Substitutions in a minibinder against a Saccharothrix immunity protein

The target is immunity protein 10 of a polymorphic toxin system from Saccharothrix, or possibly one domain of it.

Target sequence: MVEVTARYFRFVEDEDDEVLEAGFAETEDGTGFVLLIQRSLYEPEEQEVRLGMDTYCLVSGGQSIYGGLRRAIRLDQGLDLTLSSEAAELLELPVDLQVRLDGQVAAAAEVLDALPRIVMWGREEERPELLGFDDGRSQDRPT

Starting binder sequence: MYLTMKDLRKIYKKVMSGEISKEEVKELYLEFKEYVEKSPEIFSNYRNVLLSFKKIVDEIMAQ

Co-folded model of the target and the binder:
């Protein structure tokens, strides 16, 4: 069972770069746990589709991969993620990752509220199962 | 030096048209890589753009 802590959160909708980004970090300077989840706001062109860039991107530890999120569960003070084996290996994260949300509640909520917009875009096979996001709050644990 | 995914599209098209050489694109990639590695921000799009740029360079140099 592997748990990481995120204390810093940022959601960015950047019109100039045409990107949505959800960011989680343990420390302000980027040491320890960091996870960014990004998507474009423009339609991918043929070359981008051929290179597999027609989905969200996971970024951690100086590595990134397009796709690879299989499941996300929003909990009261946590976010449970399941990664593909490939994404977990490349990002050096466990396949099943528990993120404890230990920061400002409003900032964490803003990032989590935006997560479906980011990961439910692009190639269907990369879109994760989402639990606890549809009702705006999740007080219950999945069974 | 600040690059976006749209800038990468333009660079790719210029290489395919012959307007810039494969060597020039590789040099630009290395310059951008250095810029990103000096960036202090942990919440930025630069690192994703860098990875995407590497994918493009690798494809161009293979052909």
């Amino acid at each position: 069972m592997v748990e990481v802590t995120a204390r810093y959160f940022r959601f960015v909708e950047d019109e100039d770069d045409e990107v949505l980004e959800a960011g989680f970090a343990e420390t302000e300077d980027g040491t320890g746990f960091v996870l960014l989840i990004q998507r474009s706001l423009y339609e991918p062109e043929e070359q981008e589709v051929r290179l597999g860039m027609d989905t969200y991107c996971l970024v951690s530890g100086g590595q990134s991969i397009y796709g690879g999120l299989r499941r996300a569960i929003r909990l009261d003070q946590g976010l449970d993620l399941t990664l593909s084996s490939e994404a977990a290996e490349l990002l050096e994260l466990p396949v099943d990752l528990q993120v404890r949300l230990d920061g400002q509640v409003a900032a964490a909520a803003e990032v989590l509220d935006a997560l479906p917009r980011i990961v439910m875009w692009g190639r269907e096979e990369e879109r994760p199962e989402l639990l606890g996001f549809d009702d705006g709050r999740s007080q219950d644990r999945p069974t | 030096m600040y690059l976006t995914m749209k800038d990468l599209r333009k660079i790719y098209k210029k290489v395919m048209s012959g307007e810039i050489s494969k060597e020039e694109v590789k040099e630009l990639y290395l310059e951008f890589k250095e810029y990103v590695e000096k960036s202090p921000e942990i919440f930025s799009n630069y690192r994703n753009v860098l990875l995407s740029f590497k994918k493009i360079v690798d494809e161009i140099m293979a052909q």

All structures and binding effects described here are computed rather than measured, and they may be mistaken.

1. Carrying arginine 47 to tyrosine, the binder probably binds no differently from the starting design, which remains the incumbent, the best design so far. Arg47, in the binder's third helix, has no lasting contact with the target. Tyrosine reaches the target's Gly62, while the binder's Asn48 stops packing against target Gln38, and the exchange brings no evident gain.

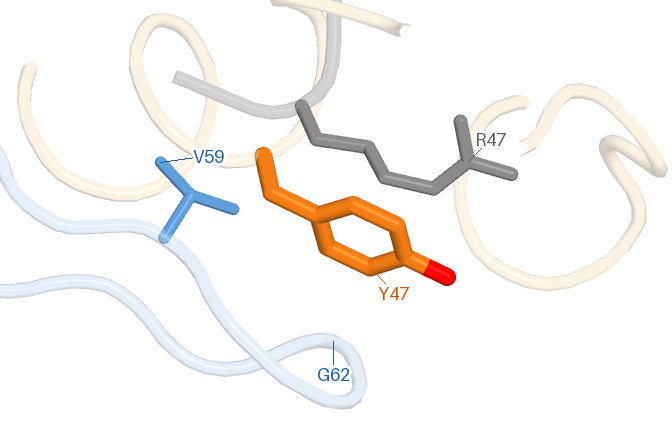
Arginine 47 to tyrosine near target Val59 and Gly62, with the old side chain in gray, the new one in orange and target residues in blue. Throughout, dashed lines are the polar contacts of just the one model drawn; the text counts only contacts that most of the models share.

2. If lysine 55 is changed to leucine, the binder is expected to bind equally well, and the incumbent stays. This third-helix lysine lies against the target's Tyr66. Leucine keeps that contact and adds target Met53, which suggests that a nonpolar chain can do the job without a positive charge.

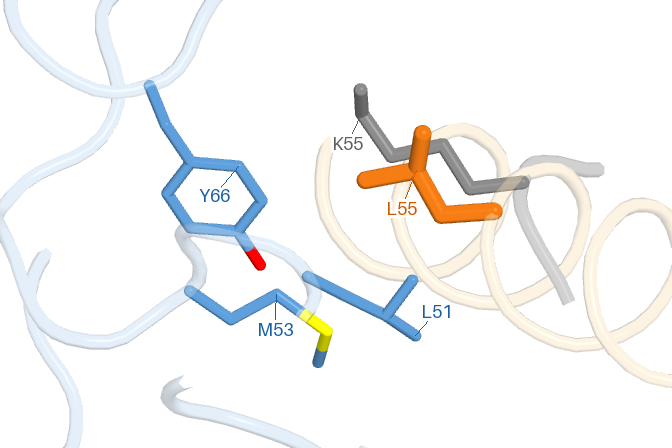
Lysine 55 to leucine, with target Leu51, Met53 and Tyr66.

3. The arginine 9 to histidine substitution seems to hurt predicted binding and is dropped. From the binder's first helix, Arg9 forms salt bridges with the target's Glu45 and Glu48, hydrogen-bonds to the backbone of its Glu43 and rests on its Tyr42. The variant cannot be placed reliably on the target. Histidine, shorter and mostly uncharged, is presumably a poor partner for this acidic patch.

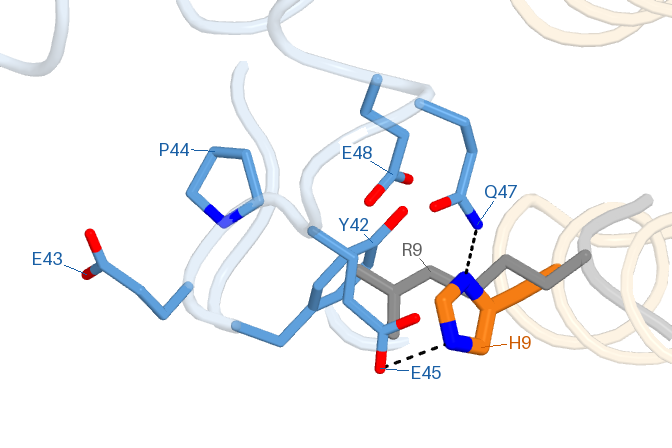
Arginine 9 to histidine, with target Tyr42, Glu43, Glu45 and Glu48 among the residues drawn.

4. Phenylalanine 43 to tyrosine is predicted to lower affinity and is not kept. Phe43 projects from a binder loop onto the target's strands, among Tyr8, Arg10, Gly23, Phe24, Ala25 and Leu36. The tyrosine variant has no dependable bound model, but a plausible explanation is that the site has neither room nor a hydrogen-bonding partner for the added hydroxyl.

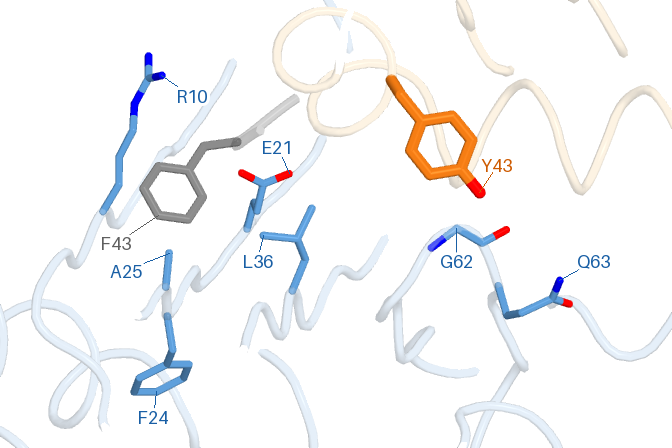
Phenylalanine 43 to tyrosine, with the variant laid onto the earlier design's pose near target Arg10, Phe24, Ala25 and Leu36.

5. For serine 52 to glutamate, the computed effect is reduced engagement of the target, so the incumbent stands. Ser52, in the binder's third helix, hydrogen-bonds to the target's Tyr66. With glutamate the binding geometry becomes uncertain. A longer, charged side chain may not fit where the small hydroxyl does, particularly against a target already rich in acidic residues.

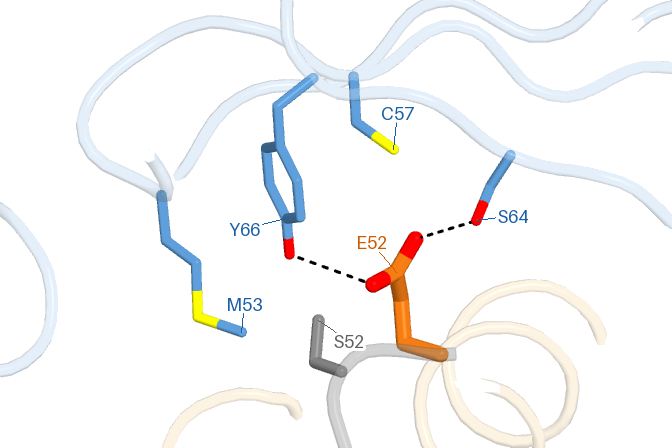
Serine 52 to glutamate, with target Met53, Cys57, Ser64 and Tyr66.

6. With phenylalanine 43 changed to methionine, the binder is probably weaker than the incumbent, and phenylalanine is retained. Again no trustworthy complex emerges. Methionine is nonpolar but flexible, and it likely cannot reproduce the broad, flat contact that the ring makes over the target's Gly23, Phe24 and Ala25.

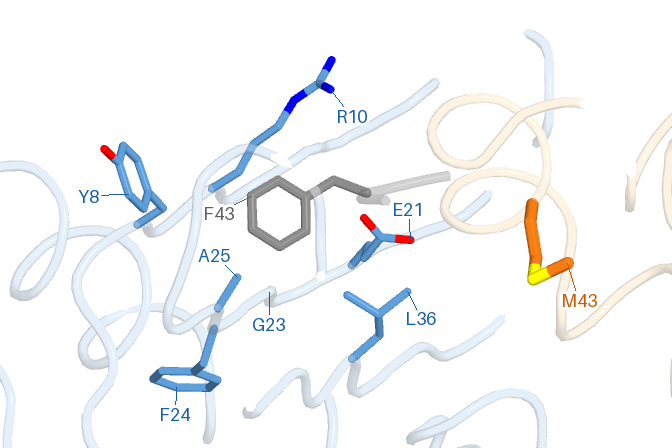
Phenylalanine 43 to methionine, with the variant laid onto the earlier design's pose near target Tyr8, Arg10, Gly23, Phe24, Ala25 and Leu36.

7. If asparagine 48 is changed to arginine, the binder is predicted to bind far better, and this variant becomes the incumbent. Asn48, in the third helix, hydrogen-bonds to the target's Gln38 and Tyr66 and packs against its Gln38 and Cys57. Arginine keeps the packing and trades those bonds for one to target Ser40. The binder's Arg47 now meets target Gly62 and makes a backbone hydrogen bond to target Ser64. At the binder's amino end, Lys6 exchanges a salt bridge with target Glu18 for a bond to the backbone of target Asp16, and Tyr2 slips off target Asp17. The gain may come from arginine's reach and a better-seated helix, perhaps aided by positive charge facing an acidic protein.

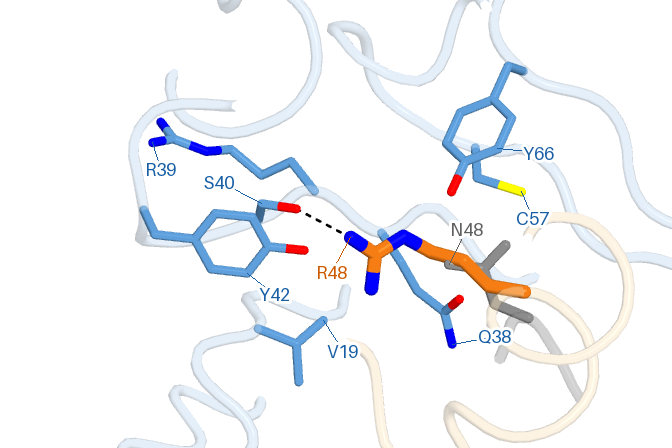
Asparagine 48 to arginine, with target Gln38, Ser40, Cys57 and Tyr66 among the residues drawn.

8. Arginine 47 to tyrosine, now made alongside Arg48, seems to do nothing for predicted binding and is not adopted. Both side chains lie against the target's Val59 and Gly62, and both leave the backbone hydrogen bond to its Ser64 intact. The binder's Arg9 shifts from target Glu43 and Glu48 toward Glu18 and Tyr42. As before, position 47 appears indifferent to which of these large side chains it carries.

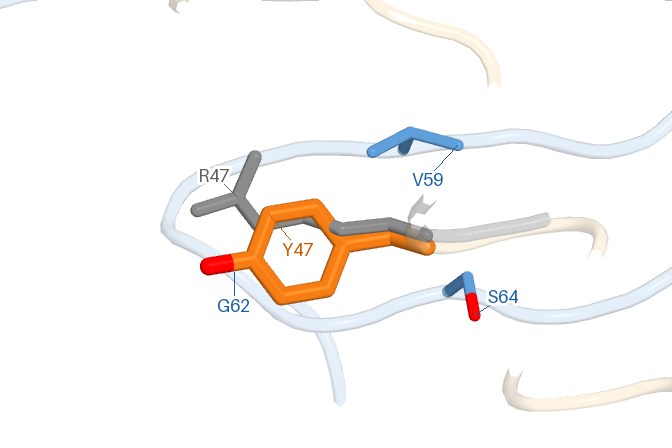
Arginine 47 to tyrosine, with target Val59, Gly62 and Ser64.

9. Lysine 55 to glutamate is computed to be affinity-lowering, and the lysine stays. In the incumbent, Lys55 spans the target's Leu51, Met53 and Tyr66, whereas glutamate touches only Met53. Since leucine was tolerated earlier, loss of the positive charge is an unlikely explanation by itself. More probably, a carboxylate suits this largely nonpolar patch poorly.

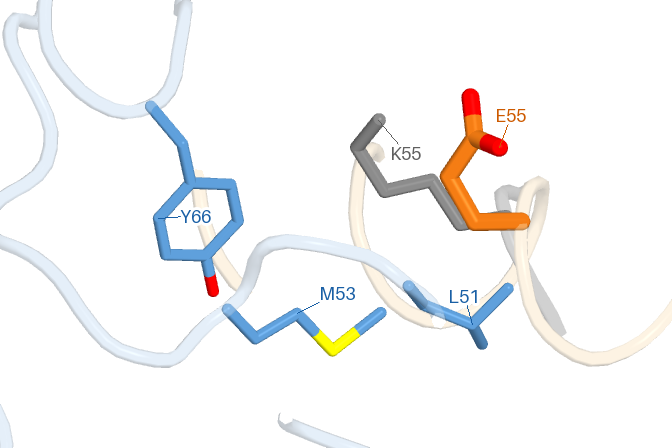
Lysine 55 to glutamate, with target Leu51, Met53 and Tyr66.

10. For the binder's leucine 51 to methionine, modelled engagement is comparable to that of the incumbent, which is kept. Either side chain extends from the third helix onto the target's Ser64, Ile65 and Tyr66. The binder's Lys55 loses touch with target Leu51 and Tyr66, while its Lys6 regains the salt bridge to target Glu18. This stretch of strand seems to accept either medium-sized nonpolar residue.

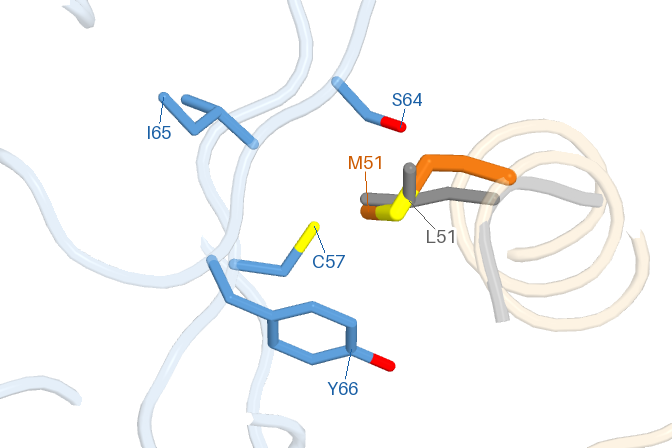
Leucine 51 to methionine, with target Cys57, Ser64, Ile65 and Tyr66.

11. Carrying phenylalanine 43 to arginine, the binder is probably weaker, and the substitution is discarded. The incumbent's ring sits against the target's Arg10, Gly23, Phe24, Ala25 and Leu36, but arginine finds no stable partner. Its binder neighbors also let go: Ile42 leaves target Gly30, and Ser44 loses its backbone hydrogen bond to target Gln38. A charged group is likely unwelcome in a mostly nonpolar site flanked by another arginine.

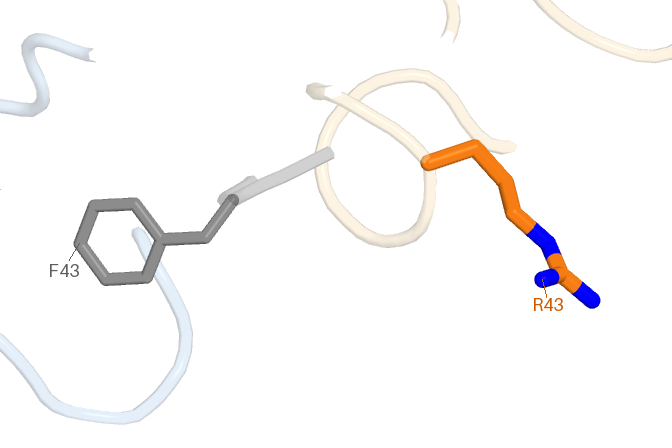
Phenylalanine 43 to arginine, with the old binder laid onto the new pose and no target residue near enough to draw.

12. If phenylalanine 43 is changed to tyrosine in the Arg48 background, the binder is expected to bind worse, so the incumbent holds. Tyrosine maintains none of the ring's contacts, and the bond from binder Ser44 to target Gln38 disappears. A salt bridge from binder Lys6 to target Glu18 does not compensate. The hydroxyl appears no easier to accommodate than in the starting design.

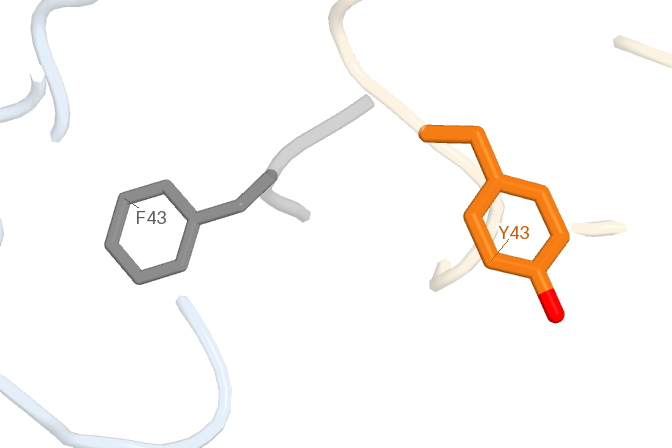
Phenylalanine 43 to tyrosine, with the old binder superposed on the new pose and no target residue within drawing range.

13. The phenylalanine 43 to leucine substitution seems to hurt in the model and is set aside. Leucine does not settle on the target's strands, and binder Ser44 again loses target Gln38, although binder Arg47 gains a bond to the backbone of target Gly62. Taken with tyrosine, methionine and arginine, this suggests that the site selects for the shape of a plain aromatic ring as well as for nonpolar character.

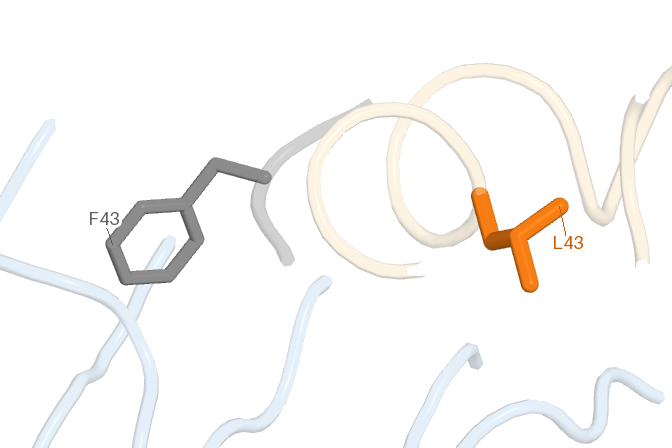
Phenylalanine 43 to leucine, with the old binder placed on the new pose and no target residue close enough to show.

14. Glutamate 59 to isoleucine is predicted to lower affinity sharply and is rejected. Near the end of the binder's third helix, Glu59 forms a salt bridge with the target's Arg50 and packs against the target's Leu51. Isoleucine keeps only the leucine contact, and the hydrogen bond from binder Tyr12 to Arg50 also goes. Leaving this target arginine without its partners may account for the large cost.

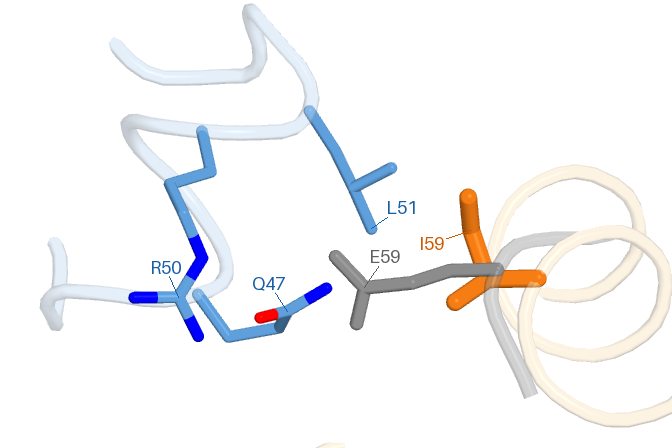
Glutamate 59 to isoleucine, with target Gln47, Arg50 and Leu51.

15. For glutamate 59 to phenylalanine, predicted engagement is about the same as the incumbent's, and glutamate stays. The salt bridge is lost here too, but the ring lies against both Arg50 and Leu51 of the target, and binder Tyr12 keeps its bond. Binder Arg9 meanwhile trades target Glu43 for Glu18. Aromatic faces pair well with guanidinium groups, so the apparent need is to engage Arg50, whether by charge or by packing.

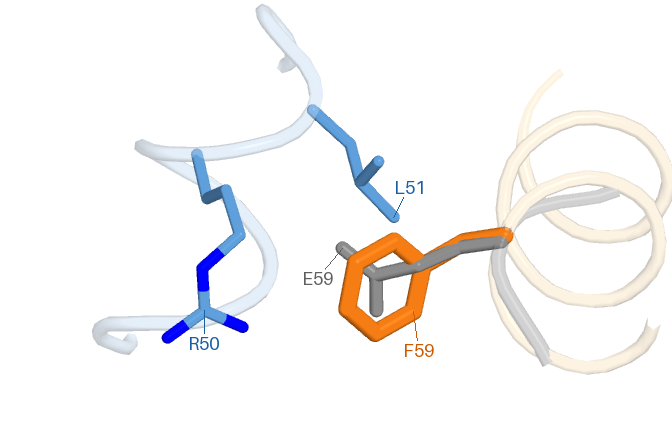
Glutamate 59 to phenylalanine, with target Arg50 and Leu51.

16. With lysine 6 changed to asparagine, the binder is probably neither stronger nor weaker, and the incumbent continues. Lys6, in the first helix, bonds to the backbone of target Asp16 and touches target Glu18. Asparagine holds on to neither, but binder Arg9 takes up Glu18 and bonds to target Tyr42 while releasing Glu43. The lysine's contacts seem dispensable, perhaps because Arg9 can cover the same area.

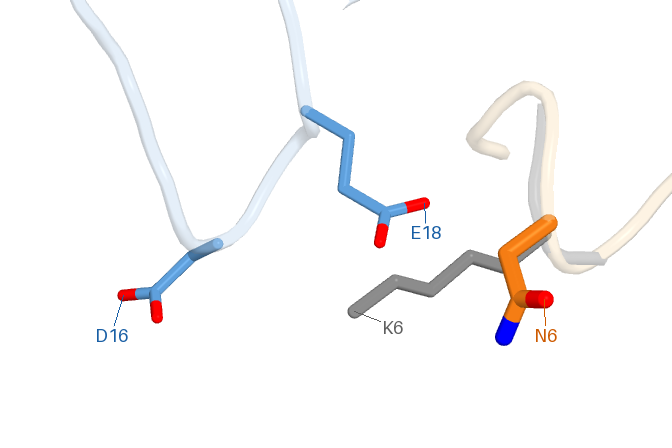
Lysine 6 to asparagine, with target Asp16 and Glu18.

17. If tyrosine 2 is changed to lysine, the binder is predicted to bind better, and the variant becomes the incumbent, retaining Arg48. By now Tyr2, in the binder's opening loop, has no persistent target contact, and lysine only grazes the target's Asp17. Binder Arg9 gains bonds to target Glu18 and Tyr42 and loses the one to Glu43, but that shift also occurs in neutral variants. The contacts therefore do not explain the gain, though attraction to the acidic loop around Asp17 is a possibility.

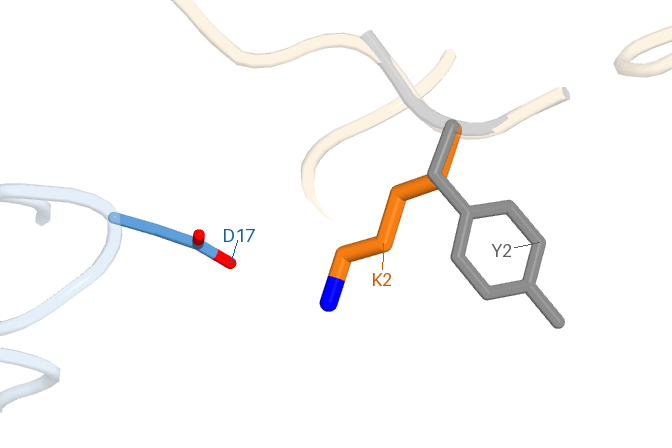
Tyrosine 2 to lysine, with target Asp17.

18. The isoleucine 42 to proline substitution seems to hurt predicted binding badly and is not carried forward. Ile42, next to Phe43 in the binder's loop, rests on the target's Asp29 and Gly30. Proline touches Gly30 and Val34 instead, while binder Ser44 loses its backbone bond to target Gln38 and binder Asn45 leaves target Val19. Proline's constrained backbone probably reshapes the loop and pulls these residues out of position.

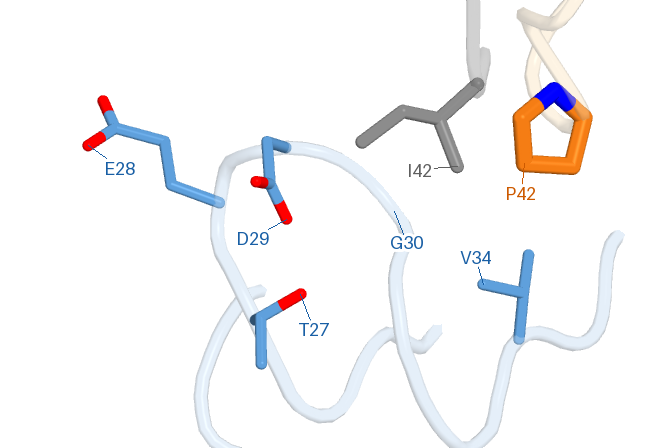
Isoleucine 42 to proline, with target Thr27, Glu28, Asp29, Gly30 and Val34.

19. Tyrosine 12 to isoleucine is computed to reduce affinity, leaving the incumbent in place. From the first helix, Tyr12 packs against the target's Gln47 and hydrogen-bonds to its Arg50. Isoleucine, shorter and without a hydroxyl, only brushes Gln47. A new bond from binder Glu59 to target Gln47 apparently cannot replace what the tyrosine supplied.

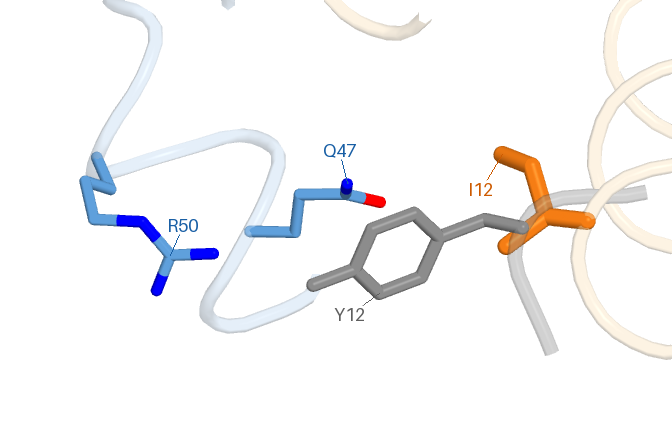
Tyrosine 12 to isoleucine, with target Gln47 and Arg50.

The best design overall is variant 17, which combines asparagine 48 to arginine with tyrosine 2 to lysine. It is predicted to bind far better than the starting design, and its interface is modelled with confidence.

Final binder sequence: MKLTMKDLRKIYKKVMSGEISKEEVKELYLEFKEYVEKSPEIFSNYRRVLLSFKKIVDEIMAQ

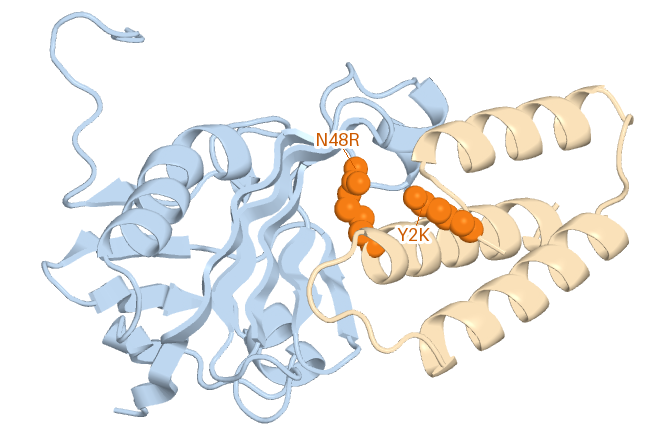
The whole final complex, with the target in pale blue, the binder in pale orange and the side chains that differ from the start as orange spheres.

The predictions favor a binder that grips the target's strands with a loop and a helix. In the loop, position 43 calls for phenylalanine against target Arg10, Gly23, Phe24, Ala25 and Leu36, supported by Ile42 and by the backbone bond from Ser44 to target Gln38. In the third helix, arginine at 48 reaches target Ser40, and serine at 52 bonds to target Tyr66. Nearby, leucine or methionine suits binder position 51, and lysine or leucine suits 55.

Around this core, the predictions favor arginine at 9 facing the target's glutamates and lysine at 2 near its acidic loop. The target's Arg50 is best met by tyrosine at 12 together with glutamate or phenylalanine at 59. Positions 6 and 47 tolerate the replacements tried. The substitutions to avoid, on these predictions, are tyrosine, methionine, leucine or arginine at 43, proline at 42, glutamate at 52 or 55, histidine at 9, and isoleucine at 12 or 59.